Designing a minibinder for a bacterial DUF1844 domain-containing protein

The binder covers a largely helical surface of its target, a bacterial DUF1844 domain-containing protein, where nonpolar side chains lie beside charged ones. All structures and outcomes here are computed predictions, untested by experiment.

Target sequence: MTFTGFILSLATTAAVHFGDIADPNTGEKIEPNLPAAAQMIELIALLQEKTKGNLIEPEERLVDDLLYELRLRYVQAQQGGSRIIHP

Starting binder, 93 residues: SRRSLIRAILEYFAEIREEEPEEALAKQARGLAALVLAIIESSEEVSDDLKEQIREIAEGDDDDEDDEEARRKAYNKFLALMSRDREVLEELQ

A model of the two together, with the target as the first chain:
């Protein structure tokens, strides 16, 4: 397992808890669980801090971009919805 | 940026494609497509047609066919995405 693969698996778990996608392993969509999604975001942020100075540029960019998008999604979810149902 | 995320995901799949067995790749293709869909679903810049192609990879066919066949279909569709639509996904604003 690579660092990139591990980070992407955590991001996928967050998306499942947002209710955006079904769990790829079980195929089951679950009810949105914002506290669980937030815990995944915090885990990714902790990993970013613990790996600071030890990541290659593509890995650093991946973590930065994921945290930005997940935090934005979390704010959107707090405003009354899990996903944009229509544009 | 969403472009950088999409690029990283596609590059990751290209890397594991050379290292992992096809069965593992097929399962990962569905997960990666689901993540790409989650990134682009809210975007107004991505066409509905491209979103639907990615959704088909992520969700697959809902019939009761063999799980191995479903994974192989997802793998083949993800390969087609990488070879044909990679440029479009990397051009996200």
């Amino acid at each position: 397992m690579t660092f990139t693969g591990f980070i992407l698996s955590l991001a996928t778990t967050a998306a499942v808890h947002f209710g955006d996608i079904a769990d790829p392993n079980t195929g089951e969509k679950i009810e949105p669980n914002l506290p669980a999604a937030a815990q995944m975001i915090e885990l990714i942020a902790l990993l970013q801090e613990k790996t600071k100075g030890n990541l290659i540029e593509p890995e650093e960019r991946l973590v930065d971009d994921l945290l930005y998008e997940l935090r934005l999604r979390y704010v959107q979810a707090q405003q009354g919805g899990s996903r944009i149902i229509h544009p | 940026s969403r472009r950088s995320l999409i690029r990283a995901i596609l590059e990751y799949f290209a890397e594991i494609r050379e290292e992992e067995p096809e069965e593992a790749l097929a399962k990962q293709a569905r997960g990666l497509a689901a993540l790409v869909l989650a990134i682009i679903e809210s975007s107004e810049e991505v066409s509905d047609d491209l979103k639907e192609q990615i959704r088909e990879i992520a969700e697959g066919d809902d019939d009761d066919e063999d799980d191995e066949e479903a994974r192989r279909k997802a793998y083949n569709k993800f390969l087609a995405l990488m070879s044909r639509d990679r440029e479009v996904l990397e051009e996200l604003q």

At the start, the binder's first helix sets L5, I9 and Y12 against the target, with polar links from S1 and R2, while its second helix contributes A34 and L35. Each variant is made from, and compared with, the current lead, meaning the best design so far.

1. Is L32->V in the binder's second helix an upgrade over the starting design? No, it is a predicted downgrade. Leucine only grazes target L8, and with valine the binder has no reliable placement. Valine is shorter and less suited to helices, which may matter, but so faint a contact does not explain the loss.

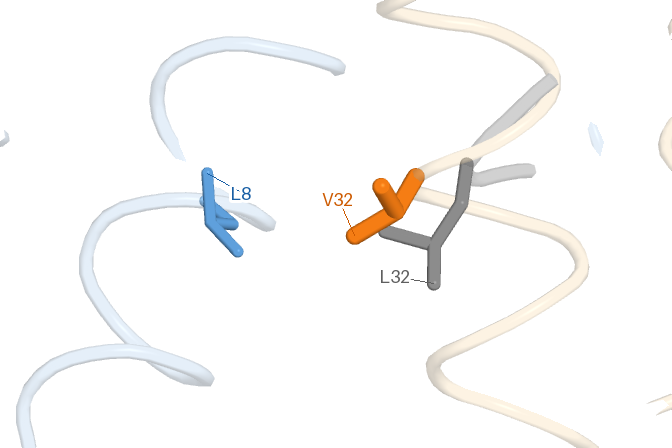
L32->V near target L8, with the old side chain gray, the new one orange and the target's residues blue. These views use one predicted model apiece and draw its polar contacts as dashes; the text follows the consensus of the predictions, so the two can differ.

2. Does R2->K in the first helix improve recognition of the target? Yes, predicted recognition improves, and this variant becomes the current lead. Both side chains form a salt bridge with target E69, while binder S4 gains a hydrogen bond to target D65. Lysine may let the start of the helix settle more favorably.

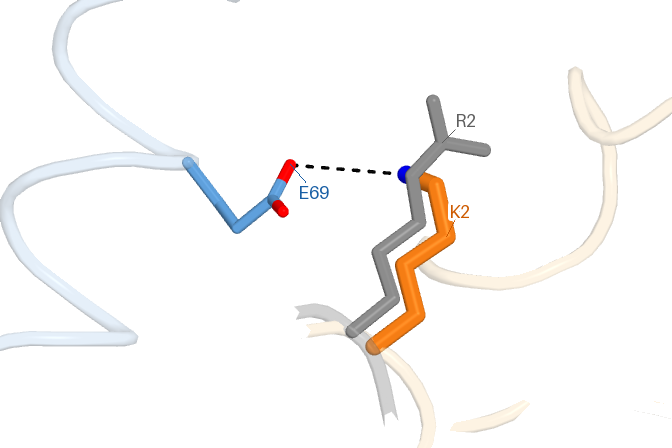
R2->K beside target E69.

3. Does A38->L in the second helix impair binding? No, it improves predicted binding and is carried forward. Alanine scarcely reaches target A15 and I21, whereas leucine nestles against target A15, F18, E69, L70 and R73 as the binder shifts. The larger side chain probably fills a partly hydrophobic space that alanine leaves open.

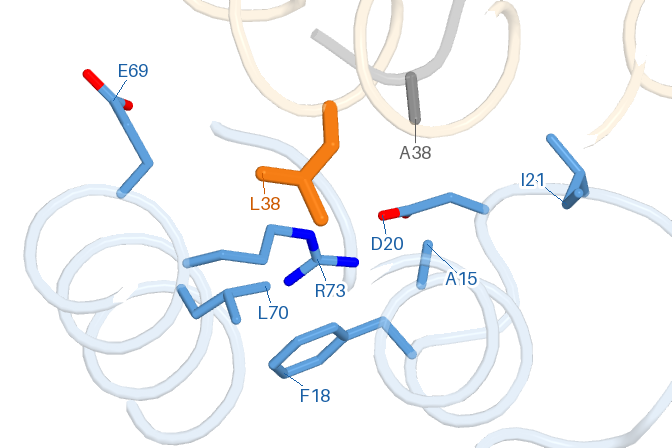
A38->L among target A15, F18, I21, E69, L70 and R73.

4. How does L38->A together with D62->A look for binding? Poor: modelled binding deteriorates, so the current lead stays. The binder shifts and its I9 meets target L8, but position 38 is left skimming target A15, D20 and I21. Binder loop residue 62 loses a marginal contact with target D23. Given the previous variant, removing leucine is the likelier cause.

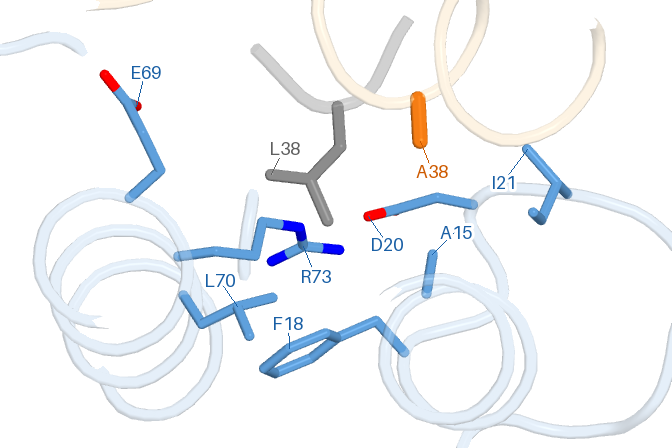
L38->A with target A15, F18, D20, I21, E69, L70 and R73.

5. Do E41->L and D63->P compromise binding relative to the current lead? Yes, severely, in the prediction. Binder E41, in the second helix, makes a salt bridge with target R83, while loop residue D63 has no stable partner. The variant cannot be placed with confidence. The lost charge, a loop constrained by proline, or both could be responsible.

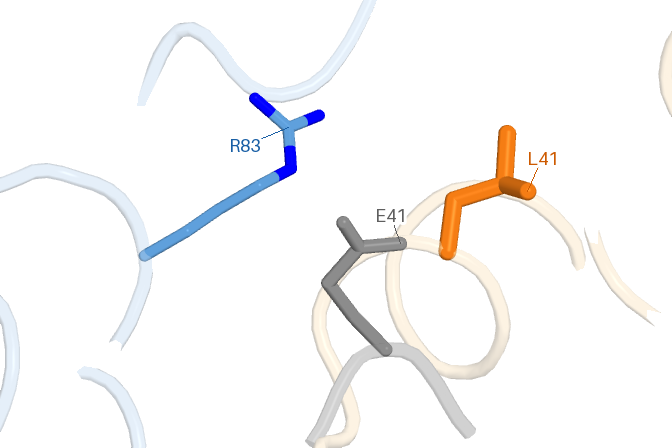
E41->L near target R83, with the variant laid onto the earlier design's pose.

6. Is G60->A in the third helix an upgrade for binding? No, it is a predicted sideways move and is not kept. Neither residue engages the target consistently, so the extra methyl group presumably has little to act on.

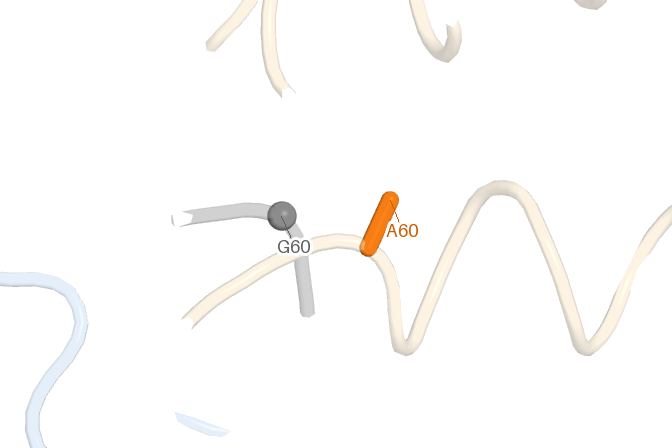
G60->A, with no target residue close enough to be drawn.

7. Do K2->H and S42->N confer better recognition? No, computed recognition worsens sharply. Histidine replaces the salt bridge to target E69 with a hydrogen bond. In a binder loop, serine brushes target Q76, and asparagine brushes both L72 and Q76. Histidine is mostly uncharged at neutral pH, making the lost charge pair a plausible cause, though neither mutation is tested alone.

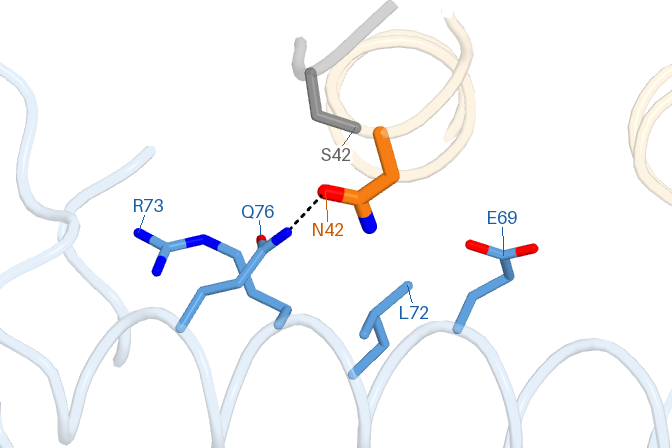
S42->N near target E69, L72, R73 and Q76.

8. Does G31->S in the second helix impair binding? No, predicted binding is left intact, though the current lead stays. Glycine's backbone hydrogen bond to target T12 gives way to serine resting against that residue, and binder L38 loses contact with target E69. These changes appear to balance out.

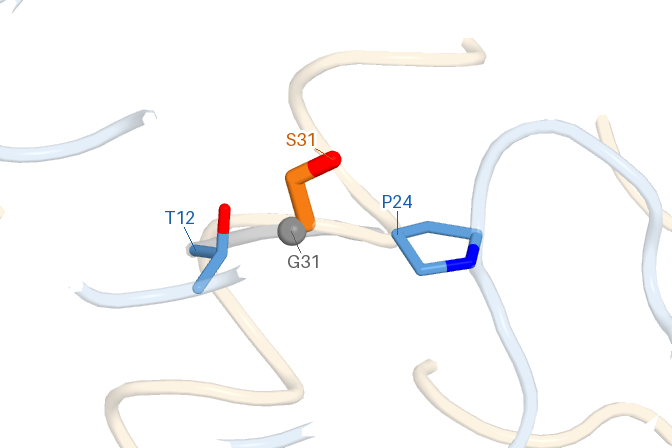
G31->S with target T12 and P24.

9. How does L38->R look for binding? Very poor: expected binding falls steeply. Leucine sits among target A15, F18, E69, L70 and R73, while arginine yields no dependable arrangement of the complex. Burying a long, charged side chain among nonpolar groups, close to another arginine, is probably costly.

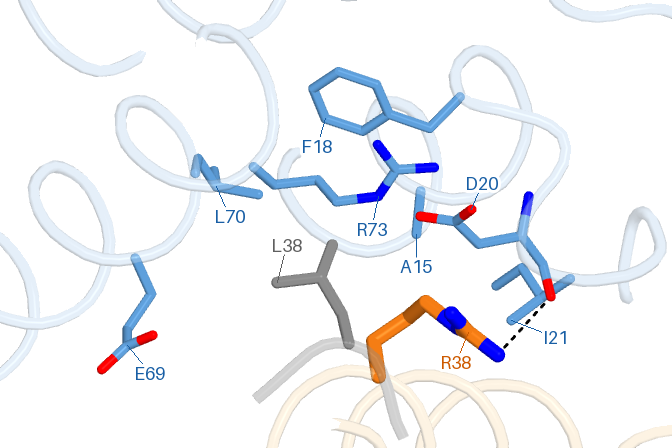
L38->R amid target A15, F18, E69, L70 and R73.

10. Does R30->K in the second helix compromise binding? No, it is predicted to match the current lead, which is retained. Neither side chain holds a lasting contact with the target, and the positive charge is preserved, so the interface is probably little disturbed.

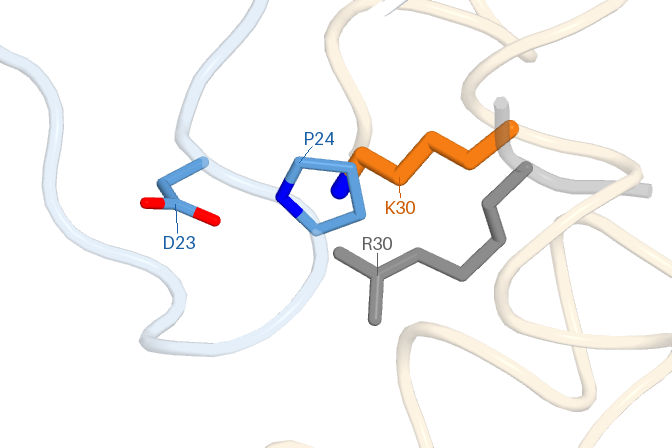
R30->K near target D23 and P24.

11. Is S4->A in the first helix an upgrade over the current lead? No, modelled binding is about level, and serine stays. In the current lead, serine lies only at the fringe of target R61 and D65, and alanine does likewise. The hydroxyl seems to contribute little in this setting.

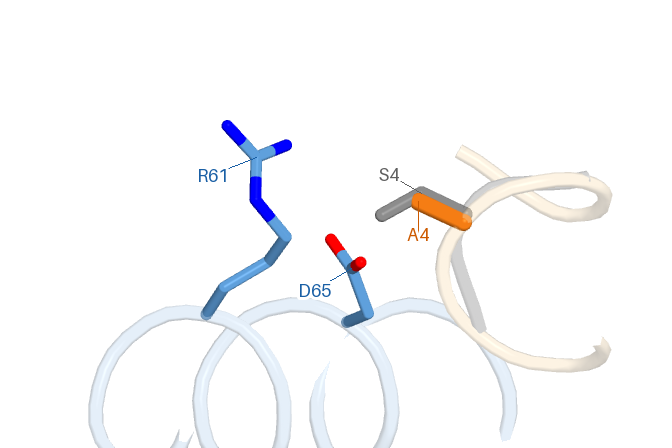
S4->A beside target R61 and D65.

12. Do Y12->F and L35->H improve recognition? No, predicted recognition is far worse. Binder Y12 lies against target T4, G5 and L8, and binder L35 against target A11 and T12, but the variant's position is uncertain. Polar histidine may suit that patch badly, or the tyrosine hydroxyl may matter. The two effects cannot be separated here.

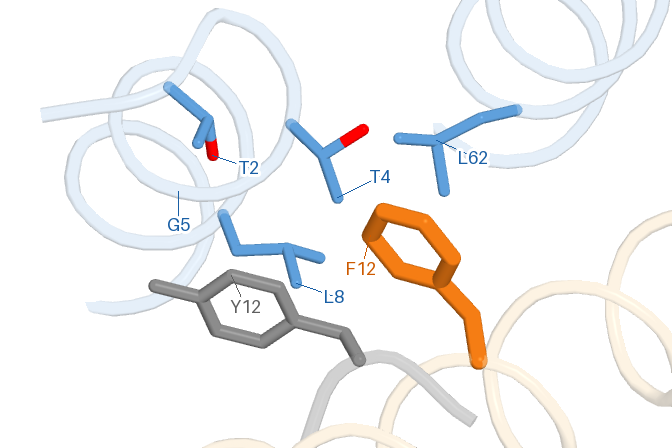
Y12->F near target T4, G5 and L8, with the variant laid onto the earlier design's pose.

13. Does I39->K in the second helix impair binding? Yes, computed binding is greatly impaired. Lysine keeps isoleucine's contact with target E69 and adds a salt bridge to it. The binder shifts, and its R3 pairs with target D64 and D65 and leans on Y68. Meanwhile, binder S1, K2 and Y12 lose their links to target D65, E69 and G5, respectively. The new lysine may compete with K2 and pull the first helix out of place.

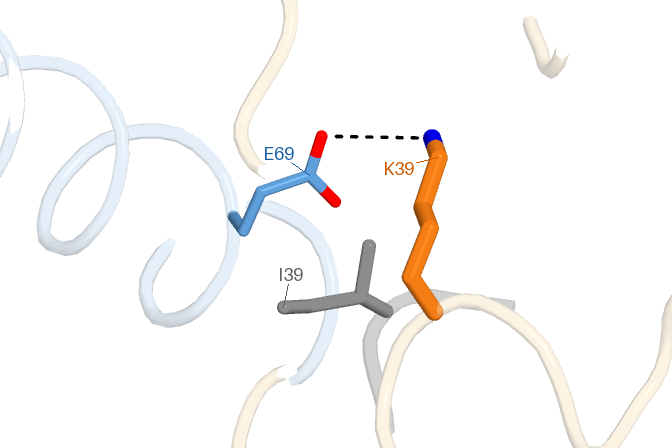
I39->K next to target E69.

14. How does D63->Y in a binder loop look for binding? Unremarkable: predicted binding is about the same, and the mutation is dropped. Aspartate has no regular partner, whereas tyrosine hydrogen-bonds to the backbone of target P24 and rests on G27 as the binder moves. The contacts do not explain why this brings no gain.

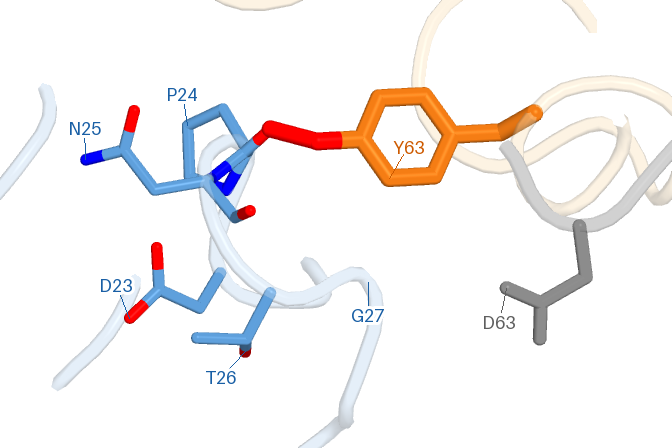
D63->Y near target P24 and G27, with the old binder laid onto the new pose.

15. Does L5->Y in the first helix compromise binding? Yes, the predicted loss is large. Leucine fits against target D65, L66 and E69, while tyrosine leaves no trustworthy bound structure. Its aromatic ring is probably too bulky for the space between the helices.

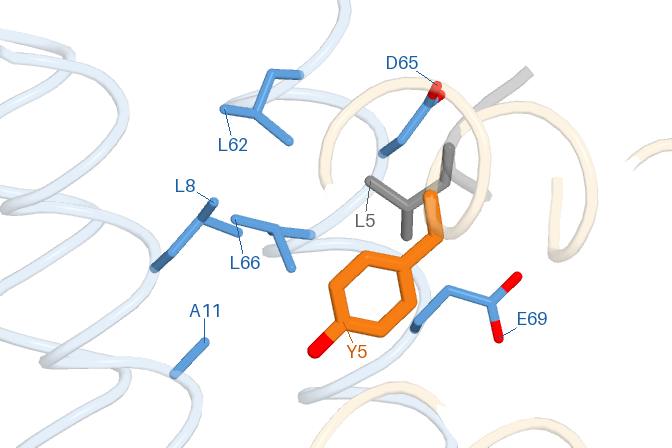
L5->Y among target L8, A11, L62, D65, L66 and E69.

16. Are G31->L and D85->L an upgrade for binding? Yes, they are a large predicted upgrade, and both are carried forward. Binder L31 presses against target T12 in place of glycine's backbone hydrogen bond, and binder I9, L32 and L35 gain contacts with target L8, T12 and A15, respectively. Position 85, in the fourth helix, has no persistent target contact either way. Leucine at 31 may steady the second helix and tighten packing, but neither mutation is isolated, so credit belongs to the pair.

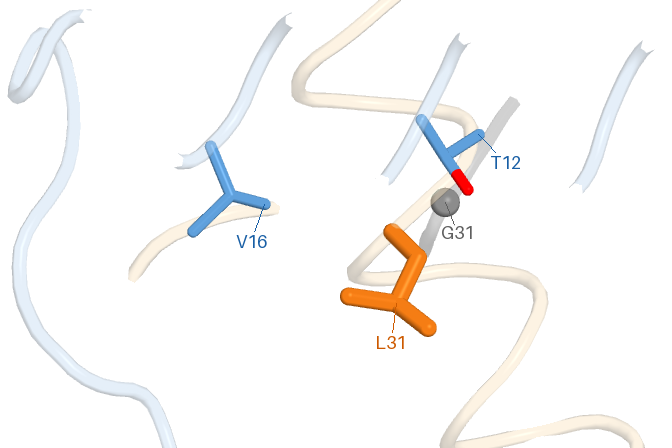
G31->L beside target T12 and V16.

17. Does L5->I confer improved recognition? Yes, modelled recognition improves, making this the current lead. Isoleucine keeps leucine's contacts with target D65 and L66 and adds L62. Binder A8 also meets target L62, while binder S4 rests on target R61 and hydrogen-bonds to D65. Since the two side chains are the same size, the gain probably comes from shape.

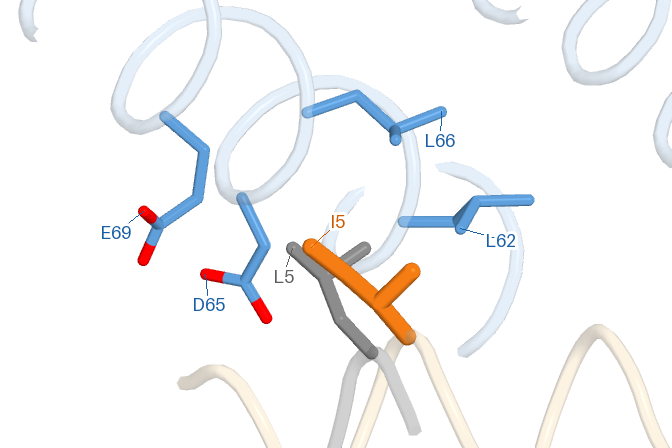
L5->I with target L62, D65, L66 and E69.

The best design overall carries R2->K, L5->I, G31->L, A38->L and D85->L. It is predicted to bind far better than the starting design, and its interface is modelled with confidence.

Final sequence: SKRSIIRAILEYFAEIREEEPEEALAKQARLLAALVLLIIESSEEVSDDLKEQIREIAEGDDDDEDDEEARRKAYNKFLALMSRLREVLEELQ

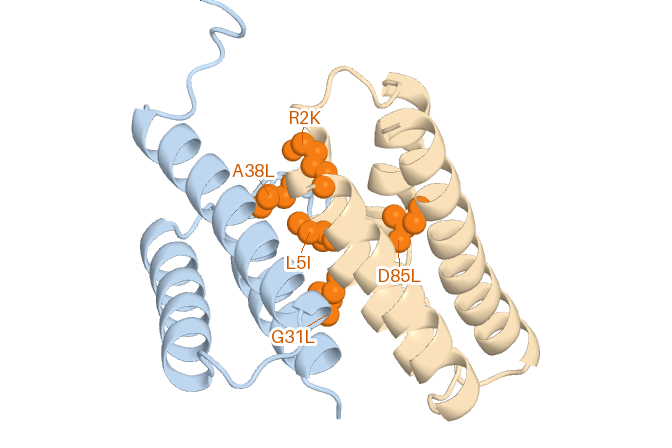
The whole final complex, with the target pale blue, the binder pale orange and side chains that differ from the start as orange spheres.

The predictions favor a mostly nonpolar face built from two binder helices. On the first, position 5 does best with a medium aliphatic side chain, isoleucine ahead of leucine, against target L62, D65 and L66, while binder I9 and Y12 cover target L8. Polar links complete this helix, with lysine at position 2 pairing with target E69 and binder S1 and S4 hydrogen-bonding to target D65.

On the second helix, the predictions favor leucines: at 38 against target A15, F18 and L70, and at 31, 32 and 35 around target T12. The evidence is most direct at 38, since leucine is introduced at 31, and removed at 35, only alongside another mutation.

They disfavor tyrosine at binder position 5, valine at 32, alanine or arginine at 38, and lysine at 39. Variants that remove the charge at 2 or 41 also fare badly, though each carries a second mutation. A new salt bridge or loop contact is no guarantee of better predicted binding, which tends to improve when snug nonpolar packing is added and the existing polar links at the start of the first helix are kept.